Client: My target is a T9SS type A sorting domain-containing protein from a Saprospiraceae bacterium, and my binder is an antibody Fv.

Target: MPLSVEKNLIINGKLIIYPNPASNEIYIKNYFGPISVFDQLSRNCLKTEGNSVDLSELPNGLYLVKTSVGIGKIILNR

Starting design: VH: QVQLKESGPGLVAPSQSLSITCTVSGFSLTDYAINWVRQPPEKGLEWLGMINFFGDTYYNSALKSRLSITKDNSKSQVFLKMNSLQTDDTARYYCAMGGDHDGLDYWGQGTLVTVSA VL: NIMMTQSPSSLAVSAGEKVTMSCKSSQSLLQKGYPNENVAWYQQKPGQSPKLLIYWVSNRFSGVPDRFTGSGSGTDFTLTINSVQTEDLAVYYCHQSKSLMTFGGGTKLEIK

Backbone model:
Amino acid sequence: MPLSVEKNLIINGKLIIYPNPASNEIYIKNYFGPISVFDQLSRNCLKTEGNSVDLSELPNGLYLVKTSVGIGKIILNR
Amino acid sequence: QVQLKESGPGLVAPSQSLSITCTVSGFSLTDYAINWVRQPPEKGLEWLGMINFFGDTYYNSALKSRLSITKDNSKSQVFLKMNSLQTDDTARYYCAMGGDHDGLDYWGQGTLVTVSA
Amino acid sequence: NIMMTQSPSSLAVSAGEKVTMSCKSSQSLLQKGYPNENVAWYQQKPGQSPKLLIYWVSNRFSGVPDRFTGSGSGTDFTLTINSVQTEDLAVYYCHQSKSLMTFGGGTKLEIK
């Protein structure tokens, strides 16, 4: 199956990421799998696998969080 | 499948403005940034600018005063405008995007723009 | 702005030979909080759009043969082709995306 079809079936805003705003670490509810974080310059700043991401080394700002089941936007504010 | 296609004017007179449309498919512009890159004949690649998934724009500092990038997420289109064209702006203009890493893995075929009197 | 300087500008080798080309940045590409340096390499064959070879300094993009190897850190980055094939005739570009995006001037590879 094409990636775009699979992605469209999953993306309906059901990705729950907390806390948001975040300060150090985020968690993805009911999820275990690949997680990629992108900054406002579209740089992939983190890639990991699991249900959480440690953001403690990243600067404050807006980030896009991509997973195999959906995409979320978060605010990092410390 | 991811595709990008540029559509531009072909021939433009000096001092006029360039408008190029990048039409994308297979992904959402709310999820991926689109970069503009040009290549003069027989020369190297020059990054022009980017519009990110939030709609923020970033430009090559040498060209910033002449460039404008906008997009329409619902039409899957990104627009490049460049003002005050001169003959050294003759180039193939590409739109490109990256997946989940730092490289640009999807490129259009590019559209040739010739600036000539 | 971060400048990327590639060397050599061109070279010619015989098939089967090892090729090394250099890309140097005007500033360190190490960035606190980011585990990967944002350096990529592209191959552009005559008449074609660029194709991604390497991302994050040393990661081969899908379908890229093992003979292509990226390495380096800080300001000095290298693309190596361990046993050049005739189809490798191309111009090779490095790029950084730590601060906006900048391409190197390219290295033209010819096969004798």
């Amino acid at each position: 199956m094409p990636l775009s079809v699979e992605k469209n079936l999953i993306i309906n805003g059901k990705l729950i990421i907390y806390p948001n705003p975040a300060s150090n670490e985020i968690y993805i509810k009911n999820y275990f799998g690949p997680i990629s974080v992108f900054d406002q310059l579209s740089r992939n700043c983190l890639k990991t696998e699991g249900n959480s991401v440690d953001l403690s080394e990243l600067p404050n700002g807006l980030y896009l969080v991509k997973t195999s089941v959906g995409i979320g936007k978060i605010i990092l504010n410390r | 499948q991811v595709q990008l296609k540029e559509s531009g004017p072909g021939l433009v007179a000096p001092s006029q403005s360039l408008s190029i449309t990048c039409t994308v498919s297979g992904f959402s512009l709310t999820d991926y940034a689109i970069n503009w890159v040009r290549q003069p004949p027989e020369k190297g690649l020059e990054w022009l600018g980017m519009i990110n998934f939030f709609g923020d724009t970033y430009y090559n500092s040498a060209l910033k005063s002449r460039l404008s990038i906008t997009k329409d997420n619902s039409k899957s289109q990104v627009f490049l405008k460049m003002n005050s064209l001169q003959t050294d702006d003759t180039a193939r203009y590409y739109c490109a995007m990256g997946g989940d890493h730092d490289g640009l893995d999807y490129w259009g075929q590019g559209t040739l723009v010739t600036v000539s009197a | 702005n971060i400048m990327m300087t590639q060397s050599p500008s061109s070279l010619a080798v015989s098939a089967g030979e090892k090729v090394t080309m250099s890309c140097k940045s005007s500033q360190s590409l190490l960035q606190k909080g980011y585990p990967n340096e944002n350096v990529a390499w592209y191959q552009q064959k005559p008449g074609q759009s660029p194709k991604l070879l390497i991302y994050w300094v040393s990661n081969r993009f899908s379908g890229v043969p093992d003979r292509f190897t990226g390495s380096g850190s800080g300001t000095d980055f290298t693309l190596t082709i361990n046993s050049v094939q005739t189809e490798d005739l191309a111009v090779y570009y490095c790029h950084q995306s730590k601060s906006l995006m900048t391409f190197g001037g390219g290295t033209k590879l010819e096969i004798k």

How does it sit?

Consultant: Structures and outcomes here are all computed, not measured. Numbering runs sequentially along each chain; binder residues are marked heavy or light, and the rest are the target's.

The Fv surrounds the D39 to N44 loop. Heavy CDR-H2 covers Q40, L41 and neighbouring strand residues, including F38, L62 and L64. Heavy D100 forms a salt bridge with K66, while the light chain meets D39, R43, N44 and C45.

Client: Would you expect light Q31E/K98E to help engagement?

Consultant: No, predicted engagement seems unaffected, so the parent sequence stays. Light Q31 in CDR-L1 and the backbone of light K98 in CDR-L3 already hydrogen-bond to R43. Both glutamates form salt bridges with it, but the cost of shedding water may cancel the gain.

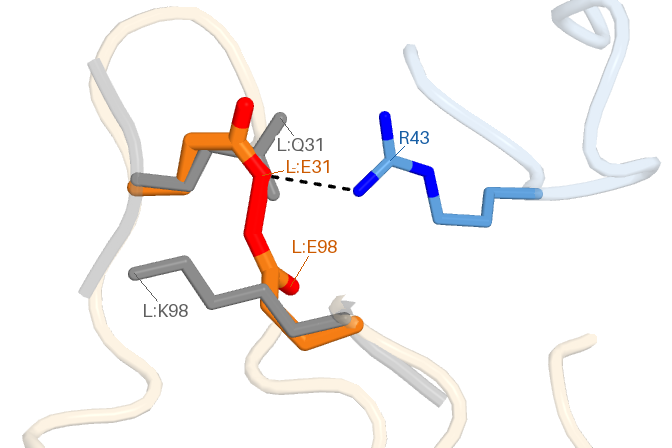
Light Q31E/K98E beside R43, with old side chains gray, new ones orange and target residues blue. Here and below, any dashes link polar atoms that lie close in one sampled model; the text counts only contacts that most of the models share.

Client: How would binding shift with heavy F53Y and light P35I?

Consultant: It is predicted to strengthen, and both mutations enter the parent sequence. In CDR-H2, heavy Y53 gives up packing against F38 but keeps S42 and L64, adding a hydrogen bond to the D39 backbone. In CDR-L1, light I35 rests against L46 and K47, where proline only grazed the target. Either could be responsible.

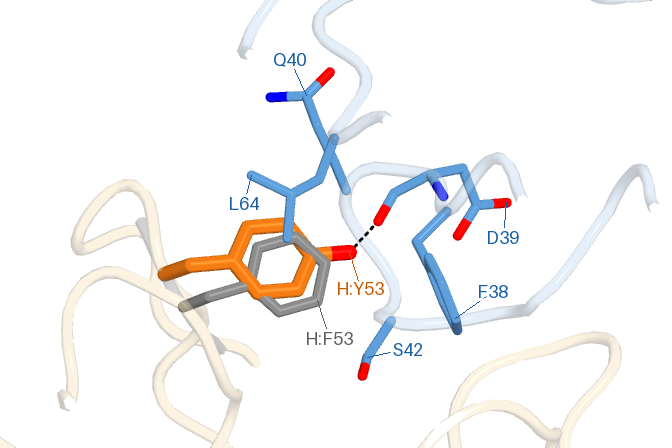
Heavy F53Y with F38, D39, Q40, S42 and L64.

Client: Is the heavy F54Q variant a stronger binder than the parent sequence?

Consultant: No, it is predicted to be weaker and is dropped. Heavy F54 in CDR-H2 lies against Q40, L62, Y63 and K73. Glutamine yields no reliable pose, but a polar amide presumably suits this largely nonpolar patch poorly.

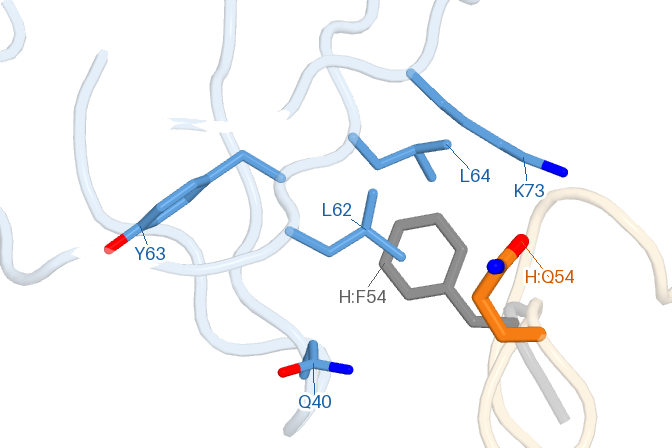
Heavy F54Q with Q40, L62, Y63, L64 and K73.

Client: Would you expect light S97H to help?

Consultant: Yes, the models say it should, and it is carried forward. Serine in CDR-L3 scarcely reaches R43. Histidine packs against it and hydrogen-bonds to the L41 backbone, apparently filling a gap. Light I35 also gains a backbone hydrogen bond with C45.

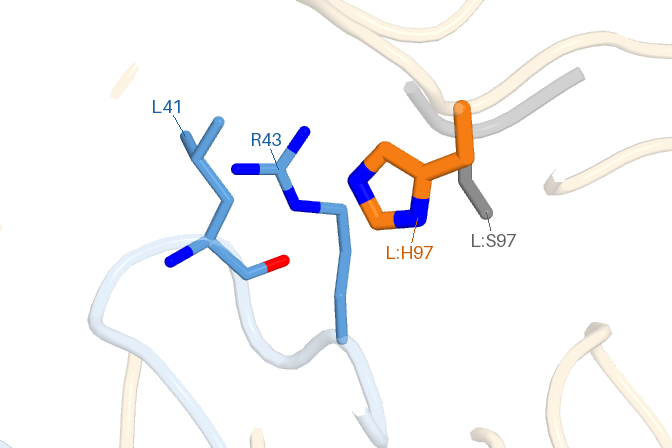
Light S97H with L41 and R43.

Client: What would light K32T do to binding?

Consultant: Predicted binding would probably not shift, so lysine stays. This CDR-L1 residue forms a salt bridge with E57, which threonine merely brushes. The charge pair seems dispensable, perhaps because water competes for it.

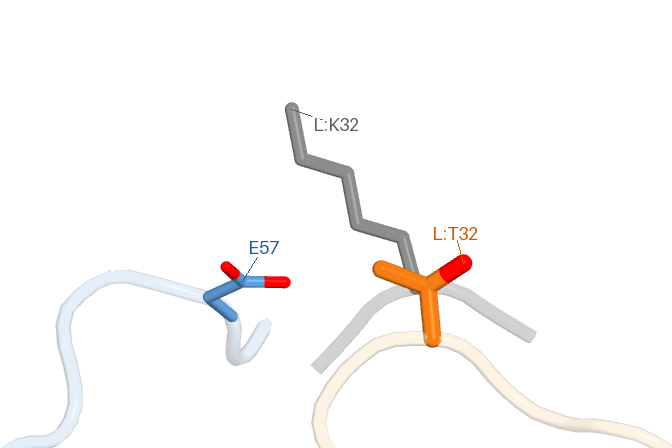
Light K32T beside E57.

Client: Does heavy F54L with light Y34F make a stronger binder?

Consultant: No, a weaker one in the prediction, and neither is kept. Heavy L54 holds Q40 and L62 but loses Y63, L64 and K73. In CDR-L1, light F34 still packs against the target but lacks the hydroxyl that bonded to D39 and R43. This variant cannot separate those losses.

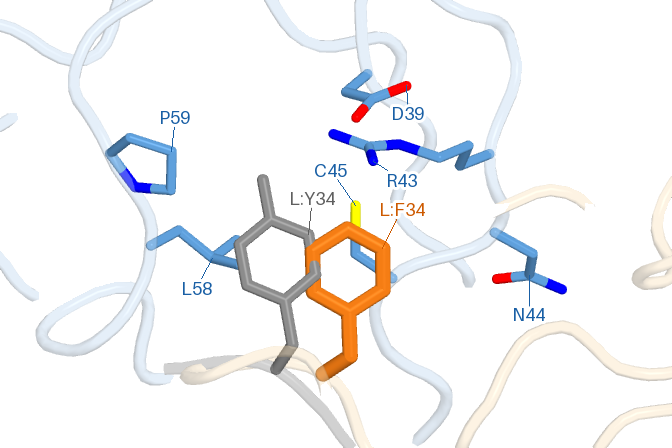
Light Y34F with D39, R43, N44, C45 and L58.

Client: Would you expect heavy A33T/F54Y to help?

Consultant: No, it should greatly hinder predicted engagement, so both are discarded. Heavy A33 in CDR-H1 sits just at S42, and heavy F54 covers the L62 patch. Both replacements add bulk and a hydroxyl, so crowding is conceivable, but without a trustworthy pose neither can be singled out.

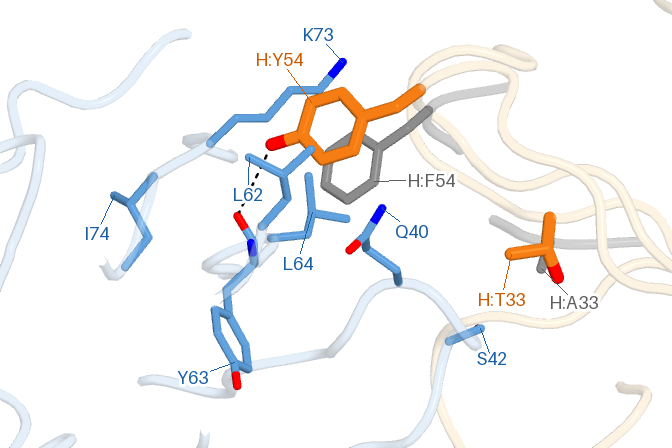
Heavy A33T/F54Y with Q40, S42, L62, Y63, L64 and K73.

Client: How would binding shift with heavy M50R?

Consultant: It is predicted to weaken sharply, so methionine stays. Heavy M50 in CDR-H2 packs against L41, whereas arginine only skims L41 and S42. Heavy Y58 gains a hydrogen bond to the Q40 backbone, but replacing a hydrophobic contact with a charge probably costs much more.

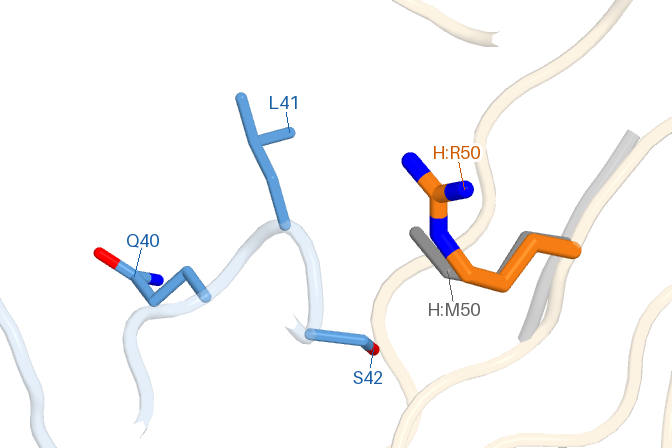
Heavy M50R with Q40, L41 and S42.

Client: Is heavy F54L alone stronger than the parent sequence?

Consultant: No, it is modelled as weaker and set aside. Leucine again keeps only Q40 and L62, and neighbouring heavy Y53 loses its bond to D39. Hydrophobicity alone seems unable to replace the broad, flat ring. This mutation could account for the earlier decline alongside light Y34F.

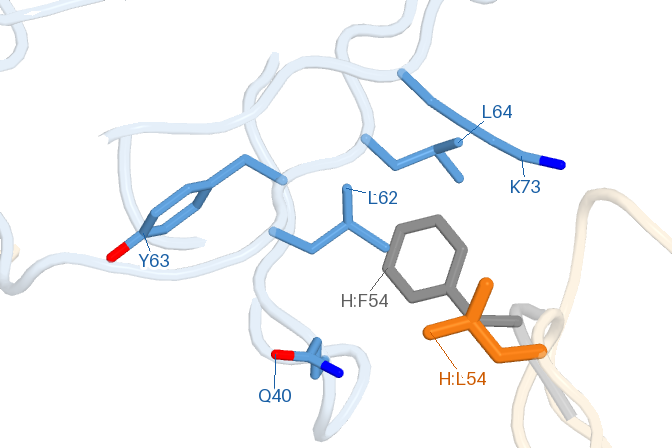
Heavy F54L with Q40, L62, Y63, L64 and K73.

Client: Would you expect heavy Y32F with light S99L to help?

Consultant: No, the models say it should hinder engagement, and neither is retained. Before and after, heavy position 32 in CDR-H1 only grazes K66, as light position 99 in CDR-L3 does R43. The salt bridge from heavy D100 to K66 disappears, suggesting an indirect effect.

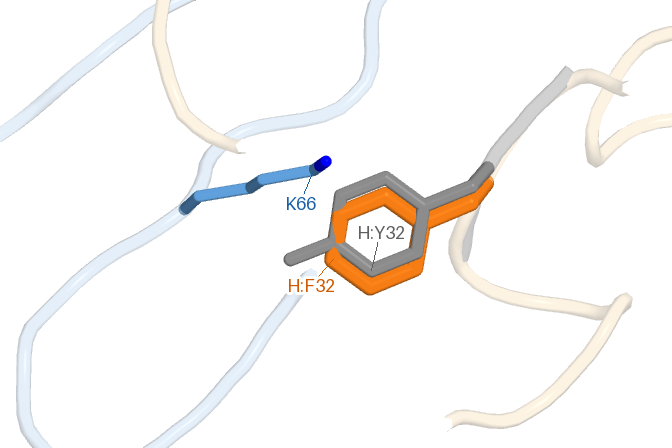
Heavy Y32F beside K66.

Client: How would binding respond to heavy D31S?

Consultant: It is expected to strengthen, and serine joins the parent sequence. This CDR-H1 position keeps its backbone hydrogen bond to K66 but stops packing against I71. Heavy Y53 and heavy D100 now reach F38, and heavy D102 reaches R43. A smaller residue may let the loops settle closer.

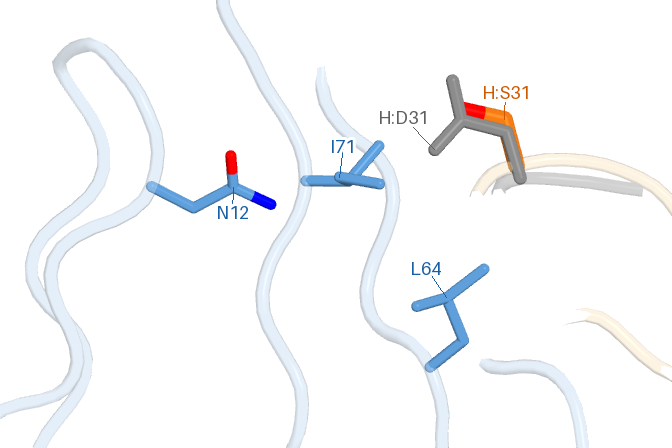
Heavy D31S with N12, L64 and I71.

Client: Is the heavy S31L variant stronger than this parent sequence?

Consultant: No, it is predicted to be far weaker, so serine remains. Leucine preserves the K66 backbone bond and restores packing against I71, but heavy Y53 loses F38. As with aspartate, reaching I71 seems to compromise the fit elsewhere, though the contacts hardly explain so large a drop.

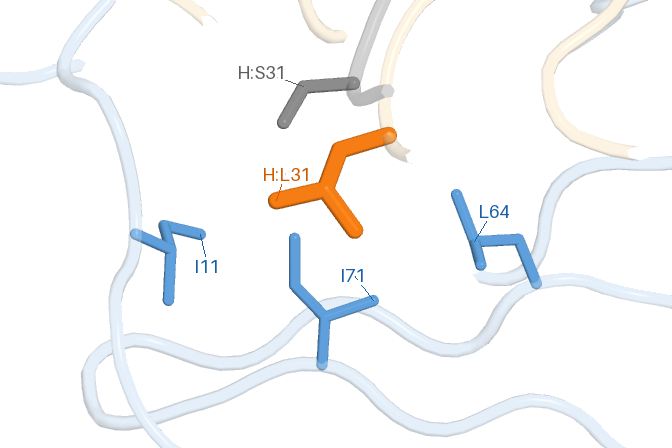
Heavy S31L with I11, L64 and I71.

Client: Would you expect heavy Y32F alone to help?

Consultant: No, it should hinder modelled engagement, so tyrosine stays. The ring goes from brushing K66 to packing against N8, and heavy D102 loses its hydrogen bond to the N44 backbone. Both variants with this mutation lose a CDR-H3 interaction, so the hydroxyl may help position that loop.

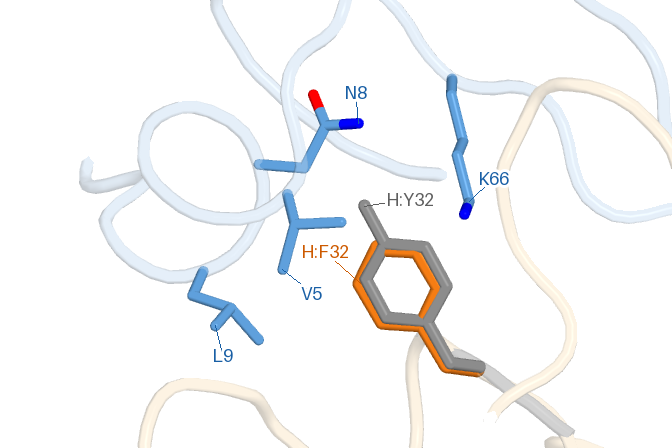
Heavy Y32F with V5, N8, L9 and K66, the old binder overlaid on the new pose.

Client: How would binding shift with heavy Y58H and light Y34F?

Consultant: It would probably not shift, by the prediction, and the parent sequence stands. In CDR-H2, heavy H58 keeps L41 and trades packing against Q40 for a hydrogen bond to its backbone. Light F34 loses D39 and R43, retaining C45. The effects may offset each other, or both may be small.

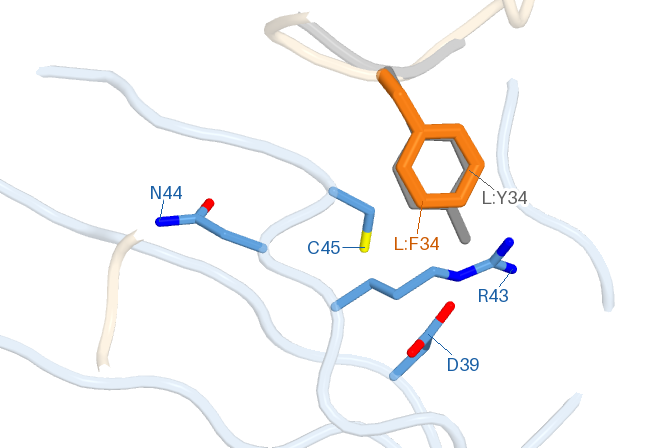
Light Y34F with D39, R43, N44 and C45, the old binder overlaid on the new pose.

Client: Is the heavy F54M variant a stronger binder?

Consultant: No, it is computed to be much weaker and is dropped. Methionine retains only K73, and heavy Y53 and heavy Y58 lose packing too. A flexible chain apparently cannot brace CDR-H2 as phenylalanine does.

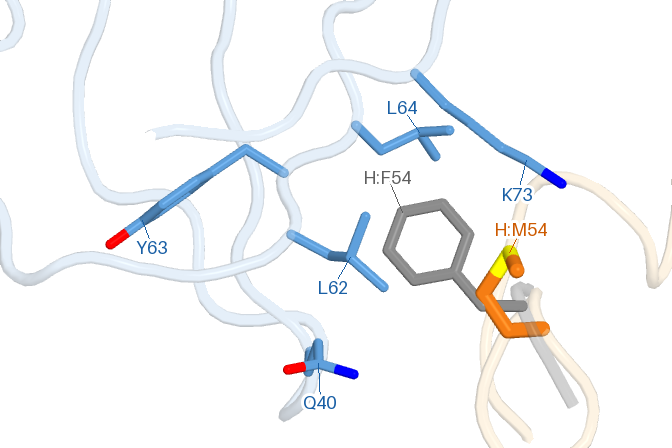
Heavy F54M with Q40, L62, Y63, L64 and K73.

Client: Would you expect heavy Y106F to help?

Consultant: No, predicted engagement seems unaffected, and it is not adopted. This CDR-H3 tyrosine has no consistent target contact, and phenylalanine just skims L9, so the hydroxyl probably matters little to the interface.

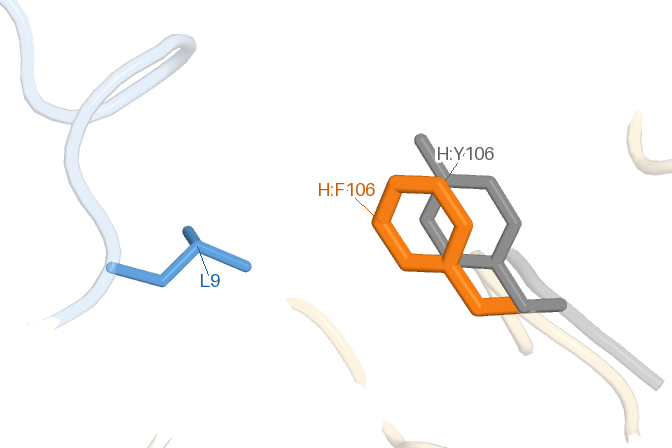
Heavy Y106F beside L9.

Client: How would binding shift with light H97Y?

Consultant: It is predicted to weaken, so histidine stays. Tyrosine loses the L41 backbone bond and hardly meets R43, while heavy-chain packing against F38 and Q40 also slips. Serine seems too short here and tyrosine too large.

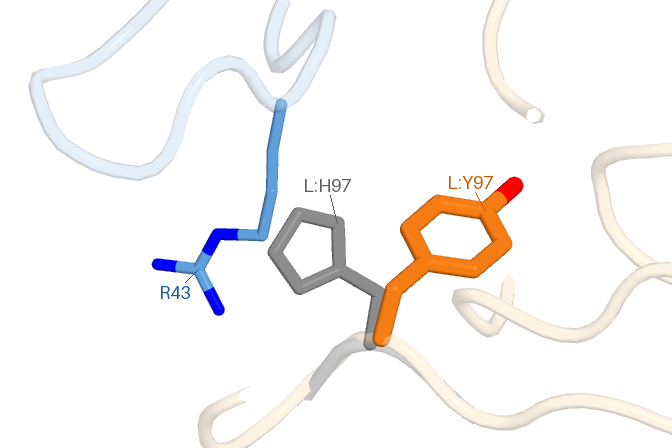
Light H97Y beside R43, the old binder overlaid on the new pose.

Client: Is the heavy G99V variant stronger than the parent sequence?

Consultant: No, it is modelled as weaker, and glycine remains. Glycine grazes S42 and valine grazes F38 and K66, but heavy D100 loses F38 and its K66 salt bridge, and heavy D102 its N44 backbone bond. CDR-H3 may need a conformation that branched valine resists.

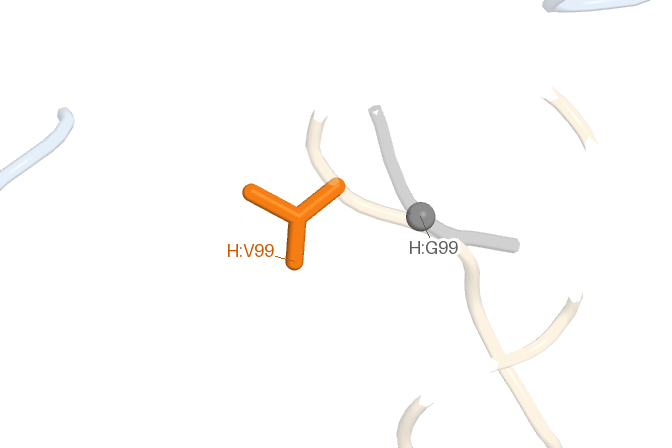
Heavy G99V, with no target residue close enough to be drawn.

Client: Which design comes out best overall?

Consultant: The one carrying heavy D31S/F53Y and light P35I/S97H. It is predicted to bind far better than the start, with a confidently modelled interface.

Final design: VH: QVQLKESGPGLVAPSQSLSITCTVSGFSLTSYAINWVRQPPEKGLEWLGMINYFGDTYYNSALKSRLSITKDNSKSQVFLKMNSLQTDDTARYYCAMGGDHDGLDYWGQGTLVTVSA VL: NIMMTQSPSSLAVSAGEKVTMSCKSSQSLLQKGYINENVAWYQQKPGQSPKLLIYWVSNRFSGVPDRFTGSGSGTDFTLTINSVQTEDLAVYYCHQHKSLMTFGGGTKLEIK

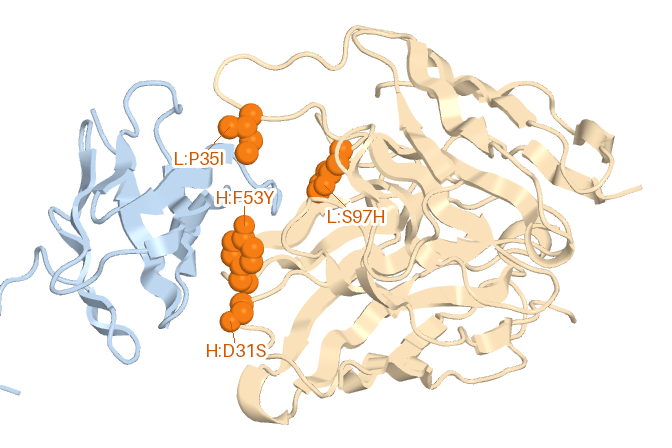
The final complex, target pale blue and binder pale orange, with side chains that differ from the start as orange spheres.

Client: So what does this target want from a binder?

Consultant: The predictions favor a close fit around the D39 to N44 loop and its neighbouring strands. That means phenylalanine at heavy 54 over L62, Y63, L64 and K73, hydrophobic methionine at heavy 50 against L41, and histidine at light 97 bonding to the L41 backbone. Heavy Y53 and light I35 are favored as a pair, reaching the D39 backbone and K47. Heavy 31 does best as a small serine, and heavy Y32 and heavy G99 seem to support the hold of heavy D100 and heavy D102 on K66 and N44.

They argue against replacing heavy F54, putting arginine against L41, or adding bulk at heavy 31, heavy 99 or beyond histidine at light 97. Extra salt bridges to R43 bring no predicted gain, and the one to E57 appears optional.